User: What surface does this minibinder cover on its target, a TIGR03067 domain-containing protein from Paludibacter?

Target: MKTLASVAFMLLFALQAYAGKVDGTWKATFGAPDGGQGMEMTFKFATDGDKVTGSIATPQGDMPISNGKITETGFTFEIDFNGTTMKNTGTFKDDDTITLKAEGMPAPDGQDNPGLVLKRQK

Starting binder: SNIKKWKKILKAVKKLRKSGKGNYSPRQKAAVYYLIANFQELYDASKNKETRKVLLEVLKEAMKILQ

Computed backbone of the complex, before any changes:
Amino acid sequence: MKTLASVAFMLLFALQAYAGKVDGTWKATFGAPDGGQGMEMTFKFATDGDKVTGSIATPQGDMPISNGKITETGFTFEIDFNGTTMKNTGTFKDDDTITLKAEGMPAPDGQDNPGLVLKRQK
Amino acid sequence: SNIKKWKKILKAVKKLRKSGKGNYSPRQKAAVYYLIANFQELYDASKNKETRKVLLEVLKEAMKILQ
């Protein structure tokens, strides 16, 4: 069941399913390393065909994403950390919730990488 | 094990902190903030004592960049 036409159809279906869902403003919160106040980031995503553009805003500054694209399971993008590319994979838990995992960041022993939880903002 | 990979990241964070001399761009700080978020989630999920020590050291070094 893996003809070129079948694969192309599944990719077109994924683009149709995810391109509109990714668009918008999303917020992630996490606990502060020192146990103090929670910390947060705002993600803005937009789609153009299979491409995803956007930025990540923090209280310390903003940075763009690069090489964003829709995939069969959601979307991916990259950011630069001091000359090193960090790849990130987003998957939808539901229409308003993304789980975002940095690739190449190893999971704790015997566990999955929990990732960041992004909630859609209105 | 994954500890070697985290120690490489720790070295990179220490290098950035020393080379920056306390003067970092907003984009650099945003990237460090994002790194902290990812490592905090790993730290909270980790149960292994040695793993938690390395992850905490990364977090402490990265937080010094943000002050």

Advisor: It covers a largely hydrophobic face of strands, including target F30, M41, M63, I79, F81 and L116, bordered by loops around P33, Q60 and M105 to P114. The binder's second helix lies across this face, with the first and third helices at the edges. All structures and outcomes here are computed, and none has been tested experimentally.

User: The first step makes A37D, L42F and L59H in the binder. What happens?

Advisor: A37 sits against target F30, M41 and L116, L42 against M105, P108 and N113, and L59 against P33. Predicted affinity decreases sharply, so the starting design remains the parent, the best so far. D37 loses target L116, F42 loses P108, H59 leaves the interface, and binder Y33 loses its hydrogen bond to the target's E40 backbone. Burying a carboxylate among hydrophobic residues is a likely cost, though the edits are not separated.

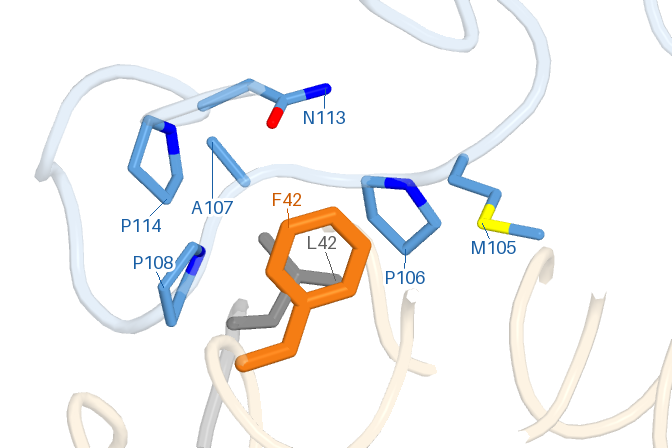
L42F near target M105, P108 and N113, with the old side chain gray, the new one orange and target residues blue. Each close-up shows one of several predicted models, with close polar atoms joined by dashes; the text counts only contacts that most of the models share.

User: What about R27T with L59F?

Advisor: R27, in the second helix, lies along target M63 and P64, while L59 meets P33 from the third. The pair is predicted to impair binding. T27 only grazes the target, and F59 makes no lasting contact. Threonine probably lacks arginine's reach, and the ring may fit poorly beside the proline.

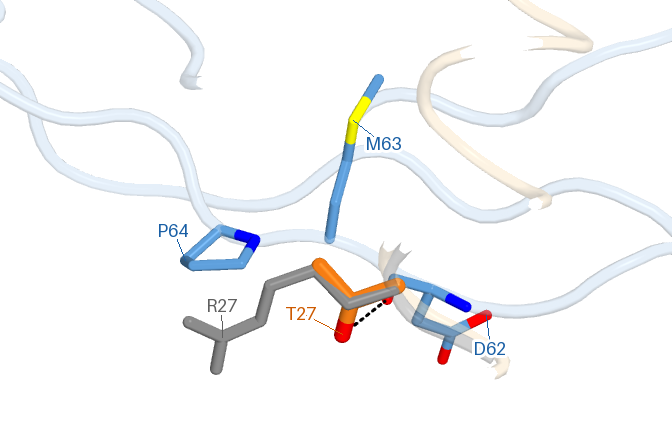
R27T beside target D62, M63 and P64.

User: And K15D with N48K?

Advisor: Neither K15 in the first helix nor N48 in a loop touches the target consistently. Computed binding goes up, and this becomes the parent. K48 reaches target D109, and binder W6 gains a hydrogen bond to the P106 backbone. Opposite charges plausibly help, though D15, still off the interface, could contribute indirectly.

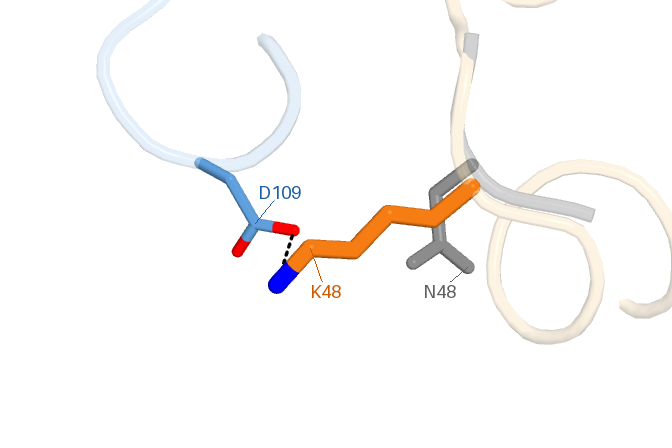
N48K with target D109.

User: How do P26Y and Y34V fare?

Advisor: P26 skims target Q60 to D62. Y34 reaches deep among target M41, F43, I56, M63, I79, L100 and L116, and hydrogen bonds to N88. The edits are predicted to be tolerated, but with no gain the parent stays. Y26 remains peripheral, and V34 keeps only target I56 and I79. The contacts do not explain why losing so much costs so little.

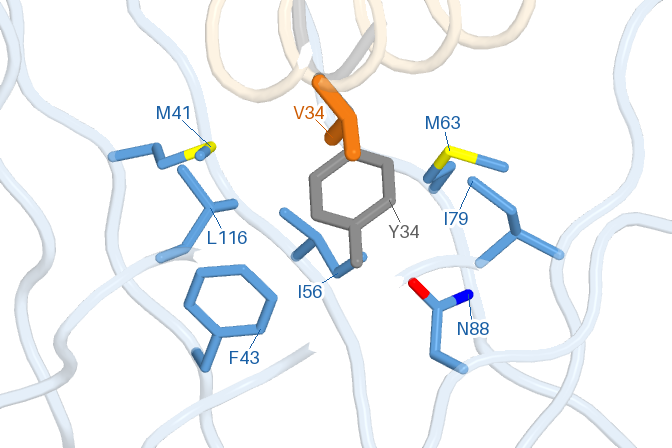
Y34V among target M41, F43, I56, I79 and N88.

User: What do K29T and A30V do?

Advisor: K29 rests against target Q60, and A30 against G61, D62 and M63. Predicted affinity decreases. T29 nearly loses Q60. V30 adds target I56 and T58, but binder Y34 loses I56 and M63, and A37 loses M41. The branched valine may prop the helix away from the strands, although the shortened lysine could also matter.

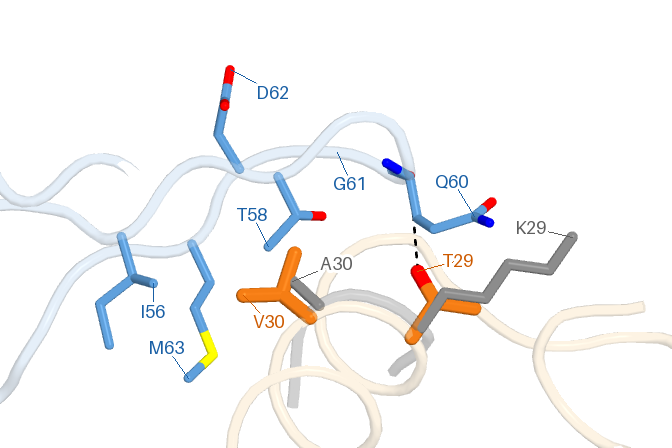
A30V and K29T near target I56, T58, Q60 and M63.

User: Suppose F39M is paired with L59H?

Advisor: F39 contacts target M105, and L59 contacts P33. This combination is predicted to be damaging. H59 keeps its proline contact here, while M39 has no stable partner on the target. A flexible chain may hold M105 less well than a ring, or histidine may suit the proline less than leucine.

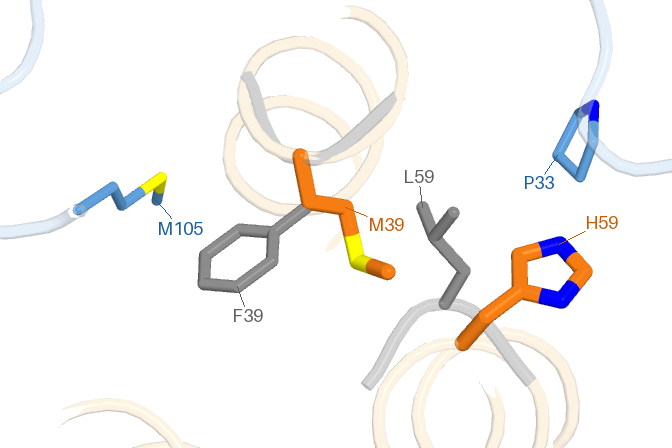
L59H and F39M with target P33 and M105.

User: And Y34F with F39H?

Advisor: Y34 fills the hydrophobic pocket and bonds to target N88, while F39 leans on M105. Computed binding is about unchanged, and the parent stays. F34 keeps the same neighbours without the hydrogen bond, and H39 still meets target M105. The hydroxyl appears dispensable, and a different ring seems adequate at 39.

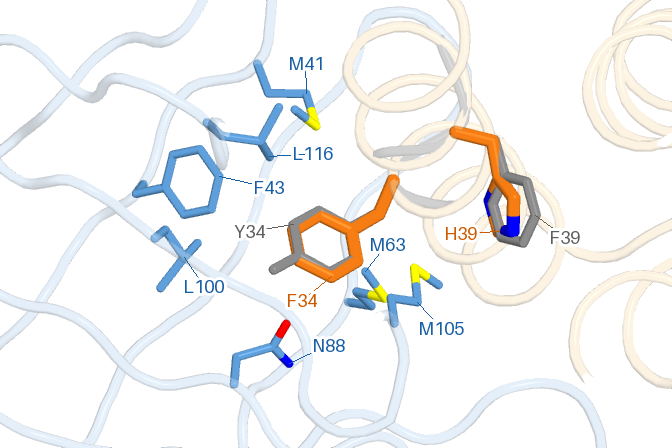
Y34F and F39H near target M41, F43, N88 and M105.

User: What follows from R27W and N38V?

Advisor: R27 touches target M63 and P64, and N38 touches M105 and L116. Computed binding goes down. W27 keeps arginine's partners, while V38 trades target L116 for A102. Binder W6 and L42 also lose contacts with target P106 and M105, so a looser hold on that loop may be responsible.

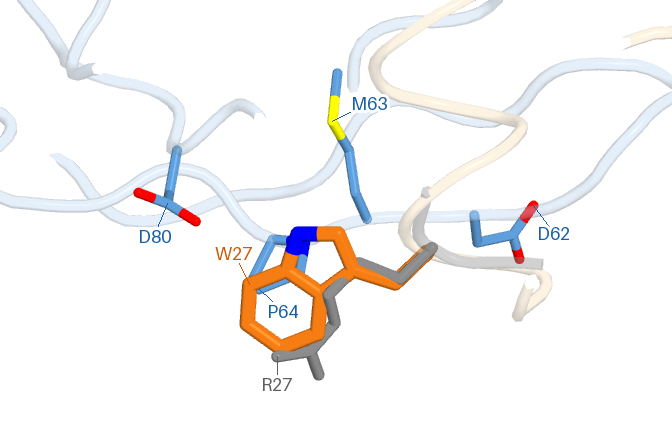
R27W beside target D62, M63, P64 and D80.

User: How about R27F, Y33N and A45Q?

Advisor: R27 lies by target M63 and P64. Y33 spreads over target F30, M39, M41 and T58 to Q60, bonding to the E40 backbone, and A45 meets P114 and bonds through its backbone to Q111. The set is predicted to impair binding severely. No reliable bound arrangement emerges, so new contacts are unknown. Replacing the broad ring at 33 with a small polar group is a plausible cause.

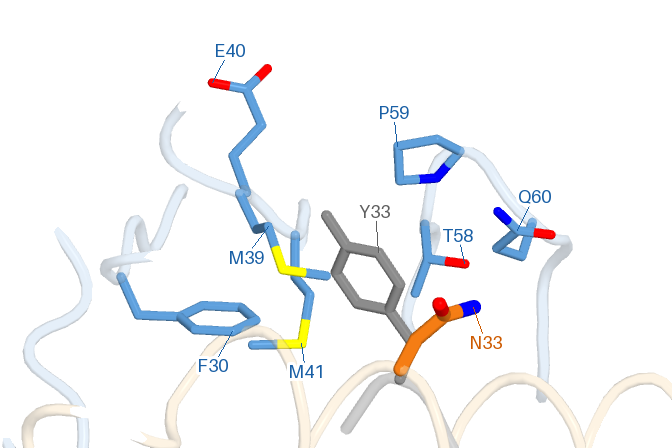
Y33N, with the variant laid onto the earlier design's pose, near target F30, M39, E40 and M41.

User: What if the edits are Y33F and A37G?

Advisor: Y33 has that broad footprint and hydrogen bond, and A37 nestles against target F30, M41 and L116. Predicted affinity holds roughly level, leaving the parent in place. F33 gives up the bond and target Q60 but covers the rest, and G37 only brushes alanine's partners. The ring at 33 seems to matter more than its hydroxyl.

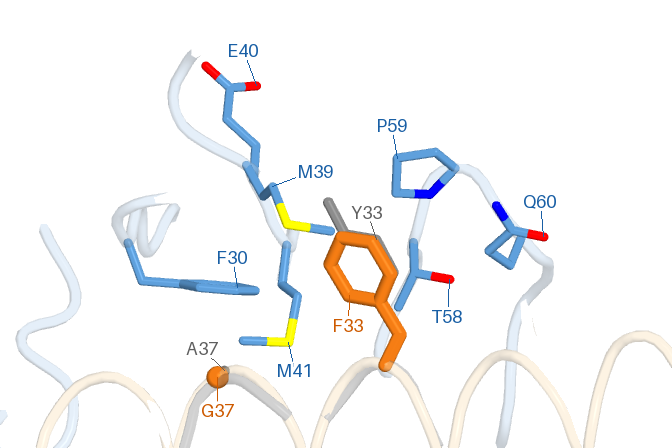
Y33F and A37G near target F30, M39, E40 and M41.

User: And Y33F with V32K?

Advisor: V32 touches target F81, next along the helix to Y33 and its patch around target M41. These edits are predicted to be damaging. F33 keeps most of its neighbours but loses target E40. K32 still reaches F81, while binder V13 loses it. Since Y33F was tolerated in the previous step, the likelier cause is a charge disturbing the hydrophobic cluster around target F81.

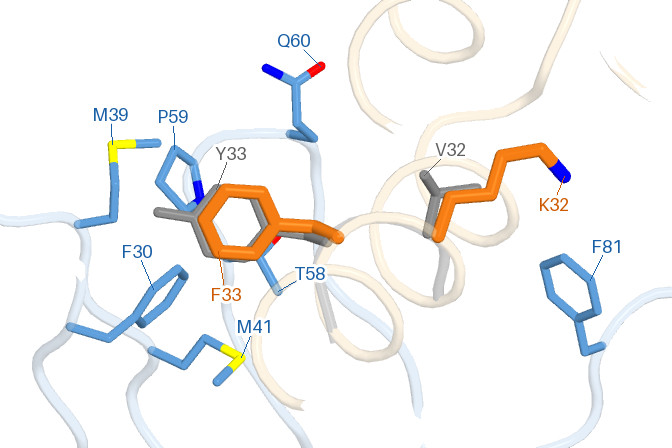
Y33F and V32K with target F30, M39, M41 and F81.

User: What comes of L16A and K47R?

Advisor: L16, in the first helix, covers target F81 and N82, whereas the loop residue K47 grazes Q111. Predicted affinity decreases. A16 loses F81 and hardly reaches N82, and R47 is as marginal as the lysine. The lost hydrophobic cover is the more likely reason.

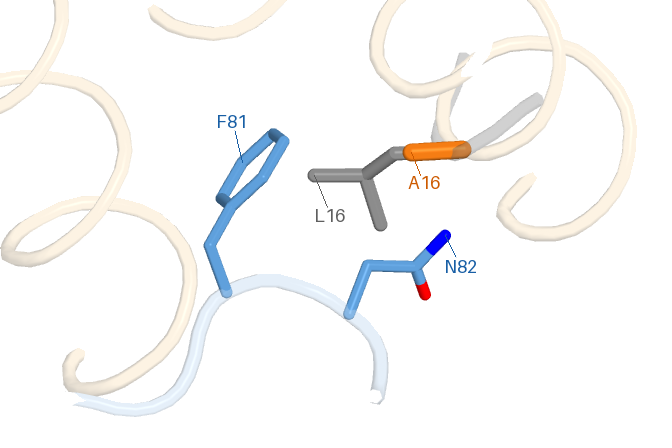
L16A beside target F81 and N82.

User: What about W6V and E41V?

Advisor: W6 lies against target P106 and P108 and bonds to the P106 backbone. E41 lightly touches target F30 and P114 to L116. The pair is predicted to be tolerated, without displacing the parent. V6 retains only P106, and binder A45 loses its bond to Q111, but V41 settles against target P114 and G115. Gains and losses may cancel.

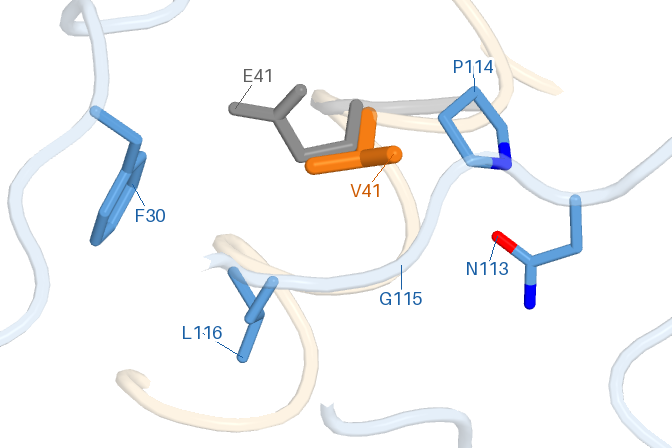
E41V near target F30, P114, G115 and L116.

User: And P26E, Y34W and L35I together?

Advisor: P26 is at the fringe near target G61, Y34 occupies the pocket, and L35 touches F81. Computed binding hardly moves, so the parent stays. E26 contacts target G61, and I35 adds M105. W34 keeps target M41, M63, I79 and N88, and swaps its other neighbours for M86, A102 and M105. The pocket apparently accepts hydrophobic side chains of quite different sizes.

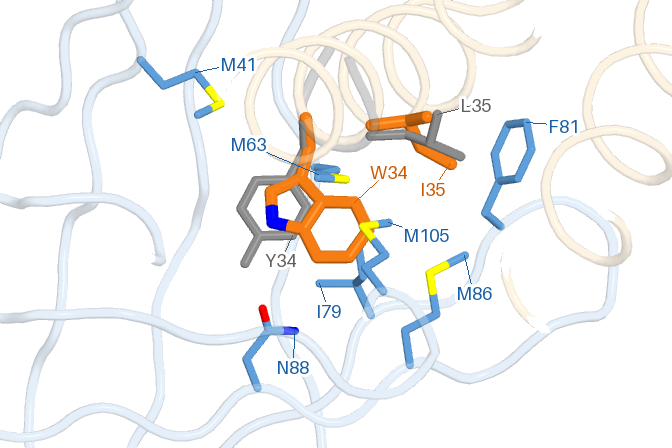
Y34W and L35I among target M41, I79, F81, M86 and M105.

User: What do A30W, Y33V and A37R give?

Advisor: These lie along one face of the second helix, with A30 against target G61 to M63, and Y33 and A37 sharing F30 and M41. Computed binding goes down steeply, and the binder can no longer be placed with confidence. Large side chains probably cannot fit where the alanines sit, and valine removes the ring between them, but the individual costs are unknown.

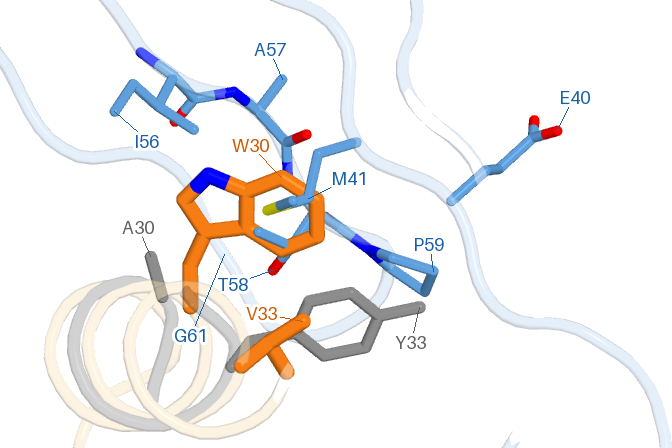
Y33V and A30W, with the variant laid onto the earlier design's pose, near target M41, I56, T58 and G61.

User: How do V32I and I36V compare with the parent?

Advisor: V32 meets target F81, and I36 meets F30 and P33. Predicted affinity stays much the same, and neither edit is kept. Both new residues retain those partners, presumably because they preserve the branched, hydrophobic character.

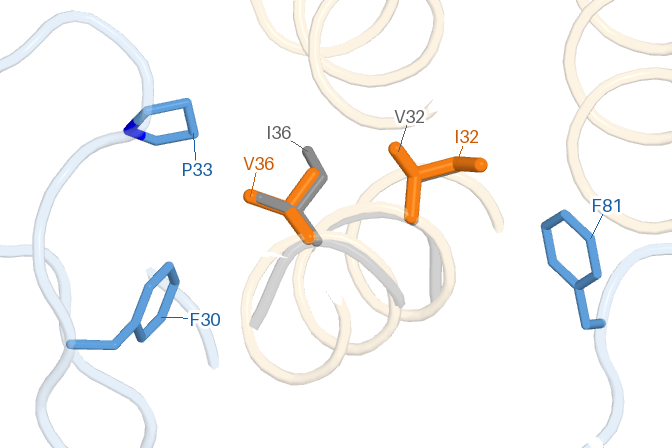
I36V and V32I with target F30, P33 and F81.

User: And V13Q, L16D and I36Q?

Advisor: V13 and L16 flank target F81, with L16 also touching N82, and I36 contacts F30 and P33. The edits are predicted to be highly damaging. The complex is too uncertain to read contacts from. Polar groups probably suit these aromatic patches poorly, and may also weaken the binder's own helical bundle.

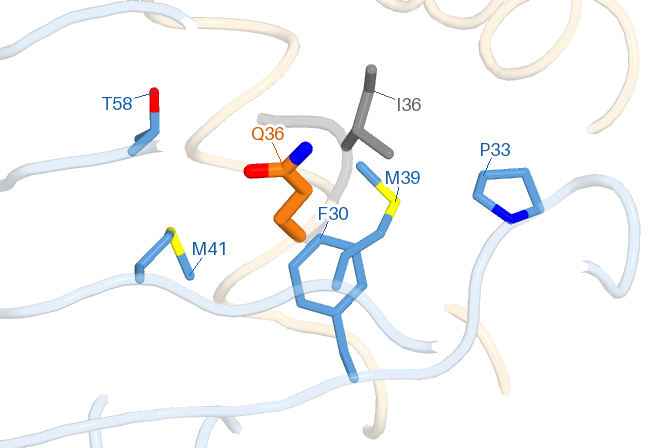
I36Q, with the variant laid onto the earlier design's pose, near target F30, P33 and M39.

User: What happens with A12E and N38H?

Advisor: A12 touches target F81, and N38 sits between M105 and L116. The pair is predicted to improve binding and becomes the parent. E12 extends to target T84, while H38 keeps asparagine's partners and adds L100, K101 and A102, though binder Y34 loses L116. The flat imidazole may fill space that asparagine leaves open, but either edit could supply the gain.

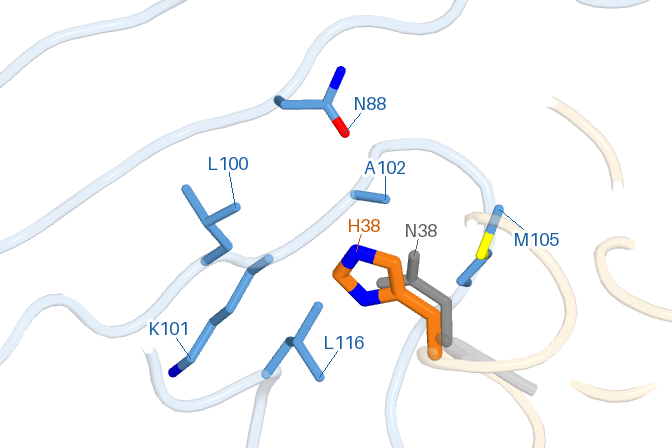
N38H among target L100, K101, A102, M105 and L116.

User: What about N2P, E12L and A45I?

Advisor: N2 touches target P106 and hydrogen bonds to D109 and the A107 backbone. E12 lies against target F81 and T84, and A45 contacts P114 with a backbone bond to Q111. The combination is predicted to be advantageous, making it the new parent. P2 gives up the hydrogen bonds but lies along target P106 to D109. L12 keeps glutamate's partners, and I45 adds P108 while retaining alanine's contacts. Nonpolar surfaces probably suit both the proline-rich loop and F81, though no edit is isolated.

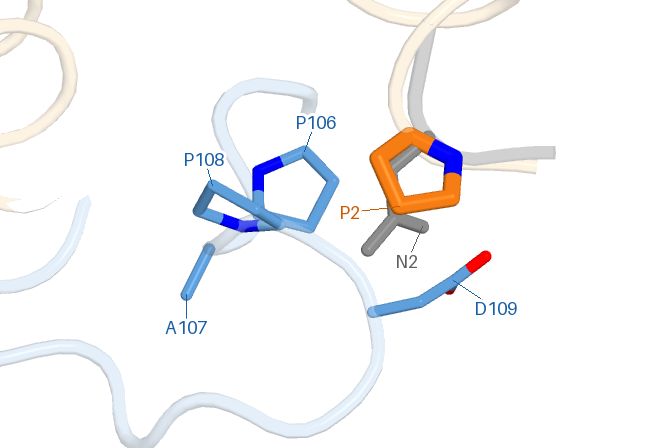
N2P along target P106, A107, P108 and D109.

User: Which design comes out best overall?

Advisor: That latest parent, whose predicted binding is far better than the start's, with a confidently modelled interface. It carries N2P, A12L (by way of glutamate), K15D, N38H, A45I and N48K.

Final binder: SPIKKWKKILKLVKDLRKSGKGNYSPRQKAAVYYLIAHFQELYDISKKKETRKVLLEVLKEAMKILQ

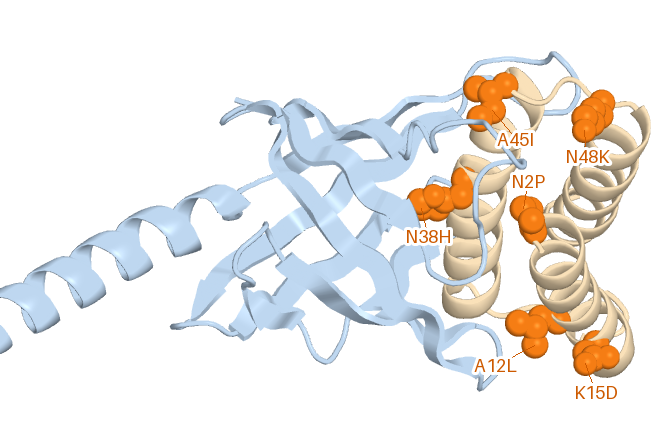
The final complex, with the target pale blue, the binder pale orange and side chains that differ from the start as orange spheres.

User: So what does this target want from a binder?

Advisor: The predictions favor a hydrophobic second helix seated close to the strands, with small residues at binder positions 30 and 37, an aromatic ring at 33 and a branched nonpolar residue at 36, together covering target F30, M41 and M63. Position 34 accepts varied hydrophobic side chains, and neither tyrosine's hydroxyl appears essential.

Around that core, they favor nonpolar residues at binder 12, 16 and 32 against target F81. Along the target's M105 to P114 loop, the best design has proline at 2, histidine at 38, a ring at 39 and isoleucine at 45, along with lysine at 48, which reached target D109 when introduced.

They disfavor bulk or charge at binder 30 and 37, losing the ring at 33, shrinking L16, and polar replacements at 13, 16, 32 or 36. R27 and L59 are best retained, since every variant changing either has lower predicted affinity. Because the edits always came in groups, each of these preferences remains an inference.